# Fitting a nanobody to acyl carrier protein

The nanobody covers a patch of acyl carrier protein made up of the N-terminus, neighbouring helices and a loop, where charged side chains lie among hydrophobic ones. Nothing here is measured in a lab: all structures and outcomes are computed.

Target sequence: MSTIEERVKKIIVEQLGVKEDEVVNSASFVDDLGADSLDTVELVMALEEEFDTEIPDEEAEKITTVQAAIDYIEAANK

Starting binder: ELQLVESGGGLVQAGGSLTVSCAASGSSIISNASGWSRQAPGKERELVAEIMQSGSELYADTVKGRFTISRDNAKNTLYLQMNSLKPEDTAMYYCAAEMSENGTYELEEYWGQGTQVTVSG

Backbone model:
Amino acid sequence: MSTIEERVKKIIVEQLGVKEDEVVNSASFVDDLGADSLDTVELVMALEEEFDTEIPDEEAEKITTVQAAIDYIEAANK
Amino acid sequence: ELQLVESGGGLVQAGGSLTVSCAASGSSIISNASGWSRQAPGKERELVAEIMQSGSELYADTVKGRFTISRDNAKNTLYLQMNSLKPEDTAMYYCAAEMSENGTYELEEYWGQGTQVTVSG
């Protein structure tokens, strides 16, 4: 399979309707990629489904950047 | 237990086309990501194409525009359509799929035995 980073970025591109080159690791979903609160909830749900994991609400609130999403999934899948 | 069996490999002329298939049994392959990797003699295994659980497709740069991954959920089968084949595409092609066991939240990777593709020419 491809890397967790590649898969997470693909999900972000599709969920937020942004270009791949905009999805840099430091990008904020809200501030840089134009996500609203519904978009961020749907993004978290898409991550849960792809990696067959559950993200508690408290942890989901901390997933505000591309890197934060990658880090959570890497830690959950170790 | 998920089992993967590849088929459809063979000898093909350069510029030709071939479809390889991966029949899955024991569990559904649509619940998680699946894909194709290949290994040429004396080289490391490399990812060729992947289809994510969402339906998103990922391709190695060396095959973009020539290869297409797909799956048929009703037949529990993964496909790779290979067009404009080149001698450097010669390799053993392996199917792989992810699956979590019994709610463990840990994806495990399952592999087939491979099907040989040889491009002459």
């Amino acid at each position: 399979m491809s890397t967790i980073e590649e898969r997470v970025k693909k999900i972000i591109v599709e969920q937020l309707g942004v270009k791949e080159d905009e999805v840099v690791n430091s990008a904020s979903f809200v501030d840089d990629l134009g996500a609203d609160s519904l978009d961020t909830v749907e993004l978290v749900m898409a991550l849960e489904e792809e990696f067959d994991t559950e993200i508690p609400d408290e942890e989901a609130e901390k997933i505000t950047t591309v890197q934060a999403a990658i880090d959570y999934i890497e830690a959950a899948n170790k | 237990e998920l089992q993967l069996v590849e088929s459809g490999g063979g000898l093909v002329q350069a510029g030709g086309s071939l479809t390889v298939s991966c029949a899955a049994s024991g569990s559904s392959i649509i619940s998680n990501a699946s894909g194709w990797s290949r290994q040429a003699p004396g080289k490391e295994r490399e990812l060729v194409a992947e289809i994510m659980q969402s339906g998103s497709e990922l391709y190695a740069d060396t095959v973009k525009g020539r290869f297409t991954i797909s799956r048929d959920n009703a037949k529990n089968t993964l496909y790779l359509q290979m067009n404009s084949l080149k001698p450097e595409d010669t390799a053993m092609y392996y199917c792989a799929a992810e699956m979590s066991e019994n709610g463990t939240y840990e994806l495990e990777e399952y592999w087939g035995q491979g099907t040989q593709v040889t491009v002459s020419g």

Numbering runs sequentially along each chain rather than by an antibody scheme. Every swap is made in the binder, on the running best, which is initially the starting design.

## 1. Gln53Lys

Gln53, in CDR2, rests against target Glu49 and Glu50, and its backbone hydrogen-bonds to the latter. What consequence does Gln53Lys have for binding?

Prediction: Essentially none, and the swap is not kept. Lysine forms salt bridges with target Glu49 and Asp52. Such exposed pairs may barely repay the cost of displacing water.

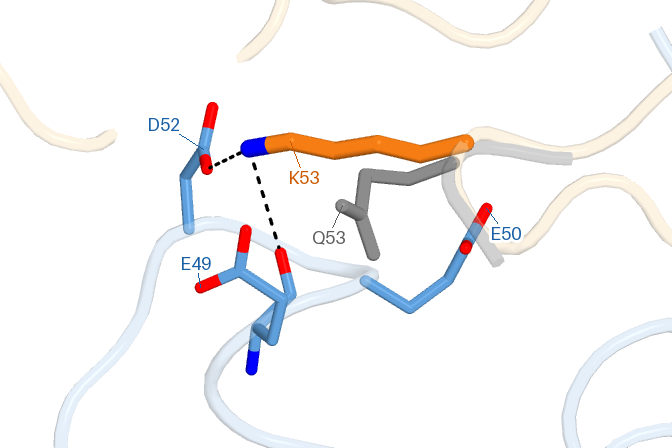
Gln53Lys, with the old side chain gray, the new one orange and target Glu49, Glu50 and Asp52 blue. Here and below, any dashes link polar atoms that lie close in one sampled model; the text counts only contacts that most of the models share.

## 2. Ser54Ile

Ser54, in CDR2, only grazes target Glu14 and Glu50. Would Ser54Ile hurt the binder's grip?

Prediction: No, it would improve it, making this mutant the running best. Isoleucine nestles against target Ile11, Glu49 and Glu50, with a backbone hydrogen bond to the last. It probably shields a hydrophobic patch formed by the target's isoleucine and glutamate stems.

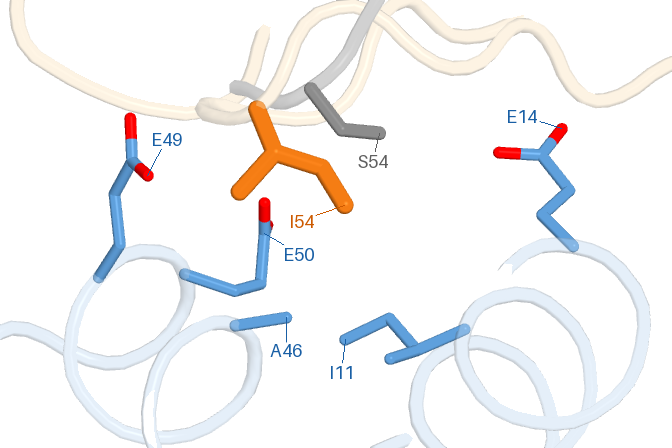
Ser54Ile with target Ile11, Glu14, Ala46, Glu49 and Glu50.

## 3. Ala33Tyr

Ala33, in CDR1, brushes target Met1, Arg7 and Glu50. What would you expect Ala33Tyr to do to binding, if anything?

Prediction: Probably weaken it, so alanine stays. Tyrosine contacts target Met1 and Arg7 and hydrogen-bonds to the backbone of target Ser2, but binder Glu50 loses its salt bridge to that arginine. The ring seems to crowd out existing interactions.

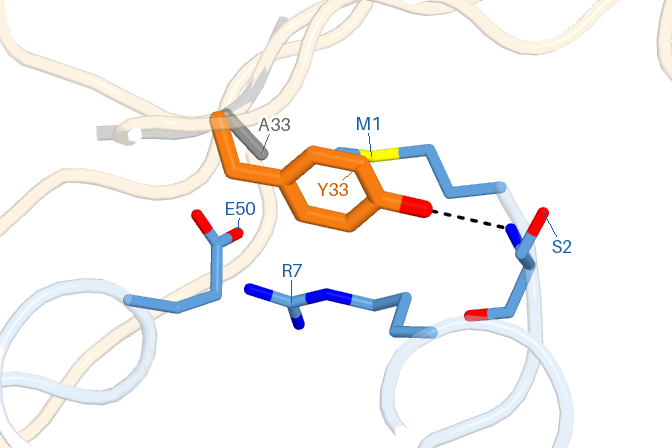
Ala33Tyr with target Met1, Ser2, Arg7 and Glu50.

## 4. Glu57Ile

Glu57, in CDR2, hydrogen-bonds through its backbone to target Lys10. What consequence does Glu57Ile have?

Prediction: Binding becomes stronger, and the swap joins the running best. The backbone bond persists, and binder Lys64 gains a salt bridge with target Glu20. Isoleucine adds no contact of its own to explain the gain, though shedding a negative charge may suit this acidic target.

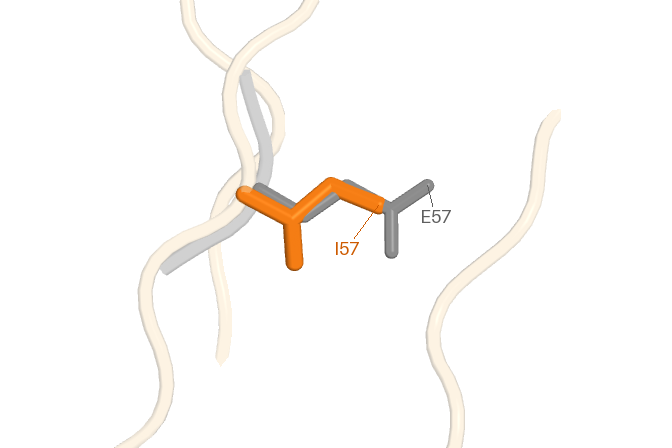
Glu57Ile, with no target residue near enough to draw.

## 5. Glu50Phe + Ala97Leu + Glu106Trp

Binder Glu50, in CDR2, touches target Met1, hydrogen-bonds to target Ser2 and pairs with target Arg7. In CDR3, Ala97 grazes target Met1 and Glu106 has no stable contact. Would this mutant hurt the grip?

Prediction: Yes, it would weaken binding greatly, and it is dropped. Phenylalanine leans on target Arg7 without the salt bridge or hydrogen bonds, while Leu97 and Trp106 find no lasting partner. Losing those polar bonds is a likely cause, but the swaps are not separated.

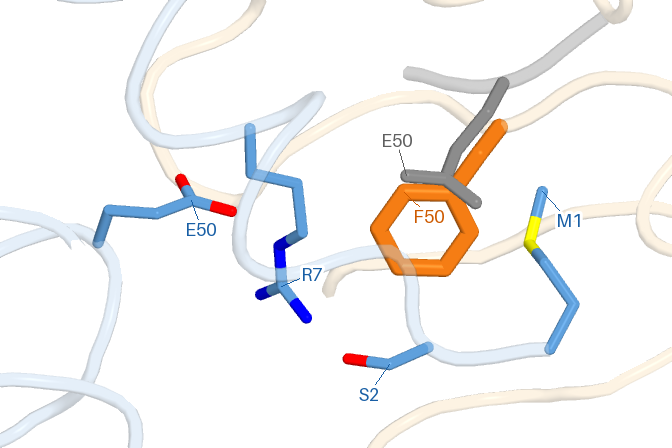
Glu50Phe with target Met1, Ser2, Arg7 and Glu50.

## 6. Thr104Asn + Tyr105Gly + Leu107Phe

In the running best's CDR3, Tyr105 skims target Asp52, while Thr104 and Leu107 make no consistent contact. What would you expect these swaps to do to binding?

Prediction: Probably strengthen it, and all three are carried forward. Gly105 makes a backbone-to-backbone hydrogen bond with target Asp52, which Asn104 grazes and binder Ser100 also hydrogen-bonds. Phe107 settles against target Phe51 and Asp52. Glycine may let the loop approach while phenylalanine adds packing, though the credit belongs to the set.

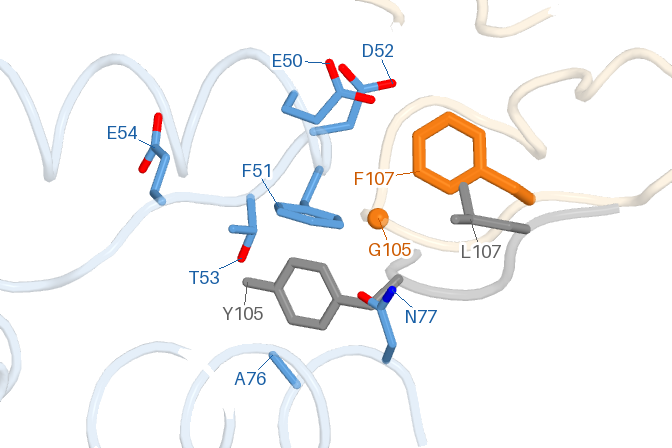
Tyr105Gly + Leu107Phe with target residues including Phe51, Asp52, Thr53 and Glu54.

## 7. Gly103Arg

Gly103, in CDR3, lies just within reach of target Asp52. What consequence does Gly103Arg have for binding?

Prediction: None to speak of, so glycine stays. Arginine likewise only brushes target Asp52, and no salt bridge forms despite their opposite charges.

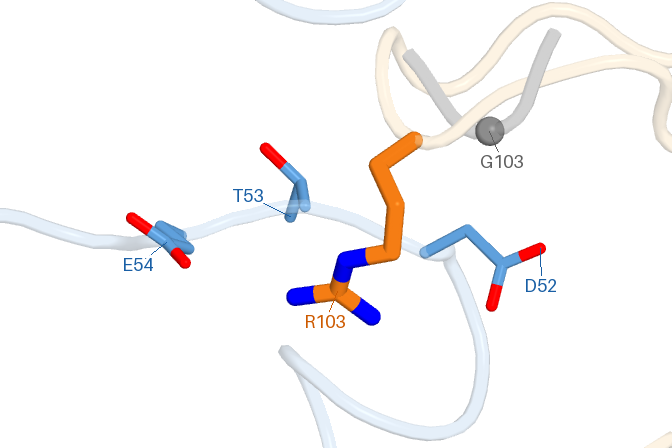
Gly103Arg with target Asp52, Thr53 and Glu54.

## 8. Ala33Leu

Ala33 makes glancing contact with target Met1, Arg7 and Glu50. Would Ala33Leu hurt the grip?

Prediction: Yes, severely, and the swap is discarded. Leucine gains no steady contact, and binder Gln53 loses hydrogen bonds to target Glu49 and Asp52. Together with the tyrosine mutant, this suggests that bulk here disturbs how the binder sits.

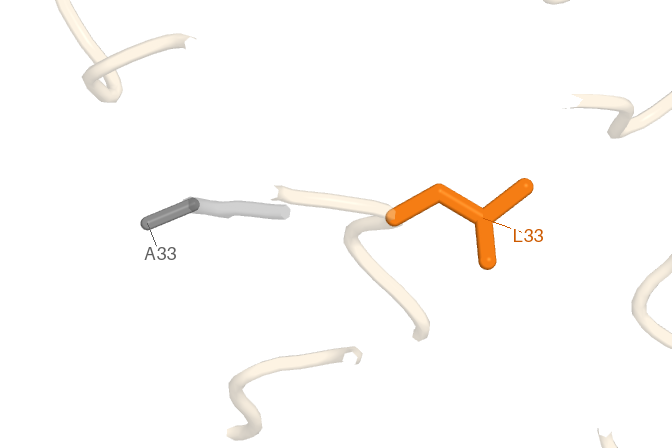
Ala33Leu, with the old binder laid onto the new pose and no target residue near enough to draw.

## 9. Gln53Lys + Ser56Ile + Asn104Ser

Gln53 now hydrogen-bonds to target Glu49, Glu50 and Asp52. Ser56, in CDR2, touches target Lys10 and hydrogen-bonds to target Glu14, while Asn104 grazes target Asp52. What would you expect this mutant to do to binding?

Prediction: Probably weaken it, so the running best stands. Lys53 holds only target Glu50, and Ser104 makes no stable contact. Ile56 lies against target Lys10, Ile11 and Glu14 without serine's hydrogen bond, and binder Ile57 loses its backbone bond. The added packing apparently fails to offset these combined losses.

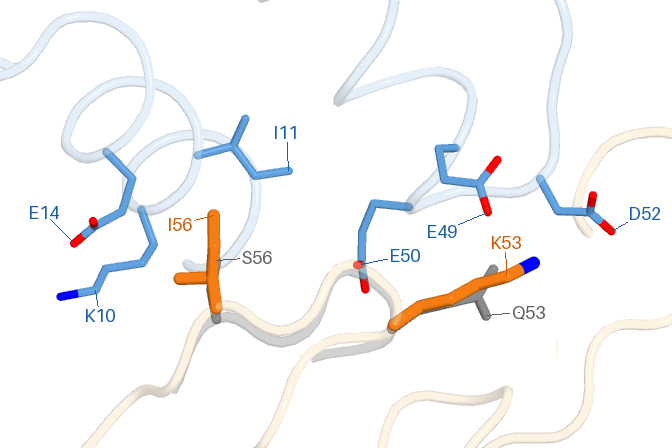
Gln53Lys + Ser56Ile with target Lys10, Ile11, Glu14, Glu49, Glu50 and Asp52.

## 10. Glu50Met + Ser100Gly + Asn104Asp

Binder Glu50 engages target Met1, Ser2 and Arg7. In CDR3, Ser100 hydrogen-bonds to target Asp52, which Asn104 skims. What consequence do these swaps have?

Prediction: Binding becomes much weaker, and none is kept. Methionine touches target Met1 and Arg7 but makes none of glutamate's polar bonds. Gly100 lacks serine's hydrogen bond, and Asp104 has no lasting contact, perhaps repelled by target Asp52. Any of these could contribute.

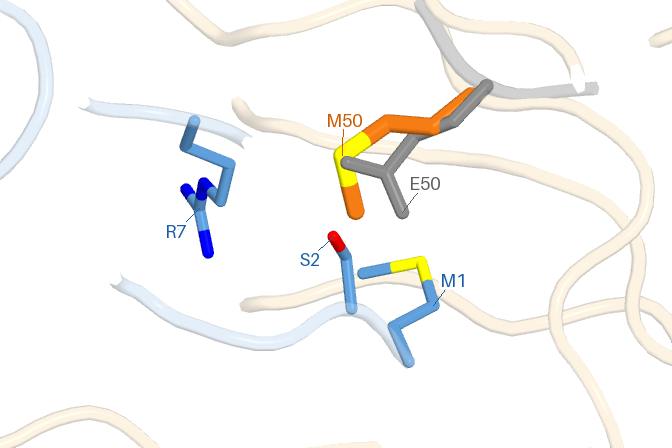
Glu50Met with target Met1, Ser2 and Arg7.

## 11. Ile54Asn + Asn104Asp + Gly105Glu

Ile54 covers target Ile11, Glu49 and Glu50. Asn104 grazes target Asp52, and Gly105 bonds to that residue's backbone. Would this mutant hurt the grip?

Prediction: Yes, it would weaken binding sharply, and it is set aside. Asn54 gains a hydrogen bond to target Glu14 but gives up packing with target Ile11 and Glu49. Binder positions 100 and 105 lose their bonds to target Asp52. Lost packing and new acids beside an acidic loop plausibly share the blame.

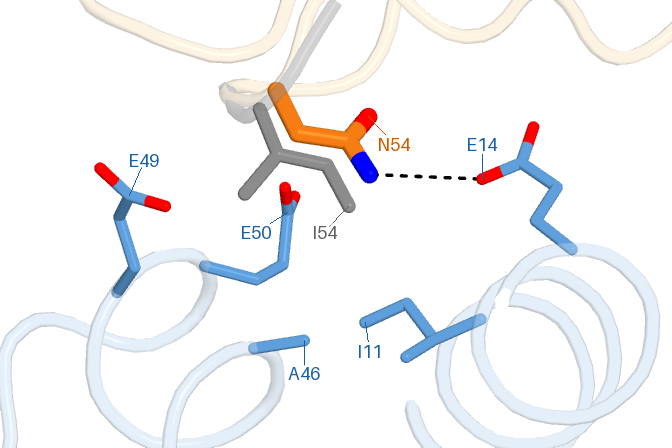
Ile54Asn with target Ile11, Glu14, Ala46, Glu49 and Glu50.

## 12. Gly35Pro

Gly35, in CDR1, scarcely reaches target Met1. What would you expect Gly35Pro to do to binding?

Prediction: Probably weaken it greatly, so glycine stays. Proline presses on target Met1, but binder Glu50 loses its packing with target Met1 and Ser2 and its salt bridge to target Arg7. The rigid ring may crowd the site or distort the binder's strand.

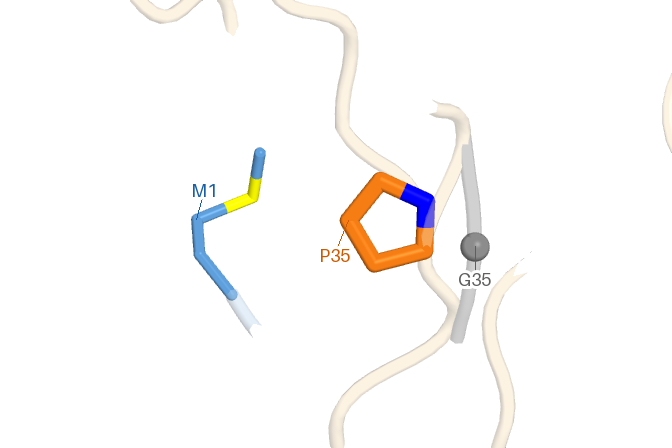
Gly35Pro with target Met1.

## 13. Met52Arg + Leu58Arg + Phe107His

In CDR2, Met52 sits among target Arg7, Lys10, Ile11 and Glu50, and Leu58 rests on target Lys10. Phe107 meets target Phe51 and Asp52. What consequence do these swaps have?

Prediction: Binding becomes far weaker, and the mutant is dropped. No reliable bound arrangement emerges, so contacts cannot explain the result. One possibility is that target Arg7 and Lys10 repel the new arginines, since an acidic protein can still be locally positive.

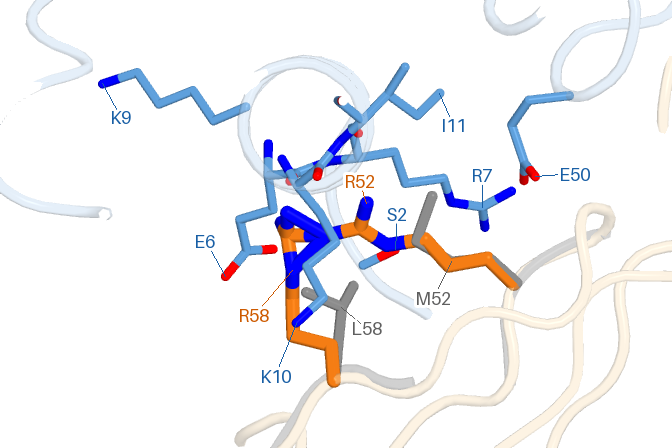
Met52Arg + Leu58Arg laid onto the earlier design's pose, with target residues including Arg7, Lys10 and Ile11.

## 14. Glu98Ile

Glu98, in CDR3, touches target Met1 and forms a salt bridge with target Arg7. Would Glu98Ile hurt the grip?

Prediction: Yes, by a large margin, so glutamate stays. Isoleucine still touches target Met1, but target Arg7 loses its salt bridges to both this position and binder Glu50. The two glutamates appear to hold the arginine cooperatively.

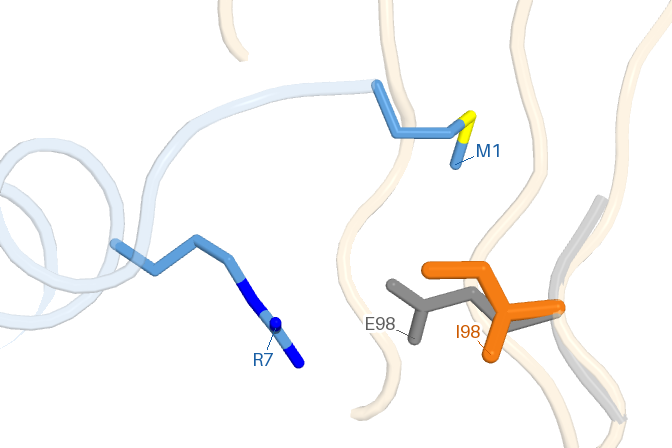
Glu98Ile with target Met1 and Arg7.

## 15. Glu50Val + Ile54His + Ile57Glu

Binder Glu50 bonds to target Ser2 and Arg7, Ile54 covers the patch at target Ile11, and the backbone of Ile57 bonds to target Lys10. What would you expect this mutant to do to binding?

Prediction: Probably weaken it drastically, leaving the running best unchanged. The binder cannot be placed with confidence, so the cause is uncertain. The swaps remove a salt-bridging acid and both isoleucines that helped earlier, and each loss may matter.

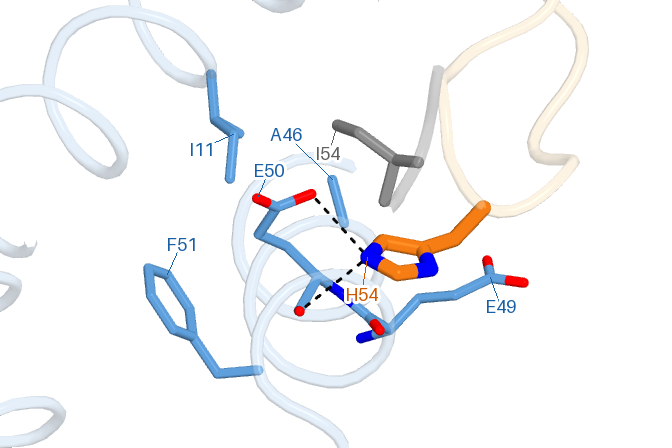
Ile54His with target Ile11, Ala46, Glu49, Glu50 and Phe51.

## 16. Ile54Val

Ile54 lies against target Ile11, Glu49 and Glu50, with a backbone hydrogen bond to the last. What consequence does Ile54Val have?

Prediction: Binding becomes weaker, so isoleucine stays. Valine keeps the same contacts, which therefore do not explain the drop. Being one carbon smaller, it may fill the space less snugly.

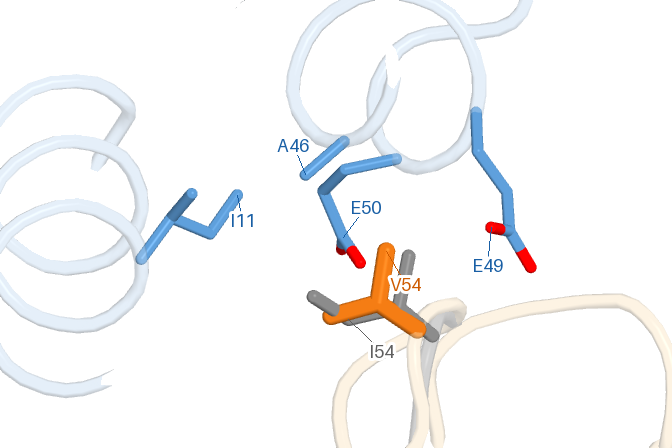
Ile54Val with target Ile11, Ala46, Glu49 and Glu50.

## What this target wants

The best design is mutant 6, which carries Ser54Ile + Glu57Ile + Thr104Asn + Tyr105Gly + Leu107Phe. It is predicted to bind far better than the start, with a confidently modelled interface.

Final binder: ELQLVESGGGLVQAGGSLTVSCAASGSSIISNASGWSRQAPGKERELVAEIMQIGSILYADTVKGRFTISRDNAKNTLYLQMNSLKPEDTAMYYCAAEMSENGNGEFEEYWGQGTQVTVSG

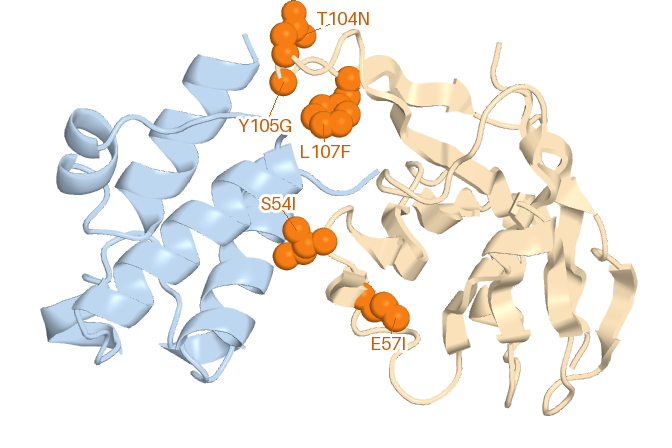
The final complex, with the target pale blue, the binder pale orange and side chains that differ from the start as orange spheres.

Around target Met1, Ser2 and Arg7, the predictions favor glutamates at binder positions 50 and 98, with small residues at 33 and 35. The case for 98 is cleaner, since 50 changes only alongside other swaps.

Along the target's helices, they favor isoleucine at binder position 54, over serine or valine, and isoleucine over glutamate at 57. Binder Met52 and Leu58 supply hydrophobic packing, and Gln53 and Ser56 supply hydrogen bonds, though none is individually shown to be essential. At target Phe51 and Asp52, the favored binder combination is Asn104, a flexible Gly105 and an aromatic Phe107, supported by Ser100's hydrogen bond.

The predictions argue against bulk at binder position 33, proline at 35 and trading the salt bridges to target Arg7 for hydrophobic contact. Less directly, they discourage arginines facing target Arg7 and Lys10, and added acids beside target Asp52.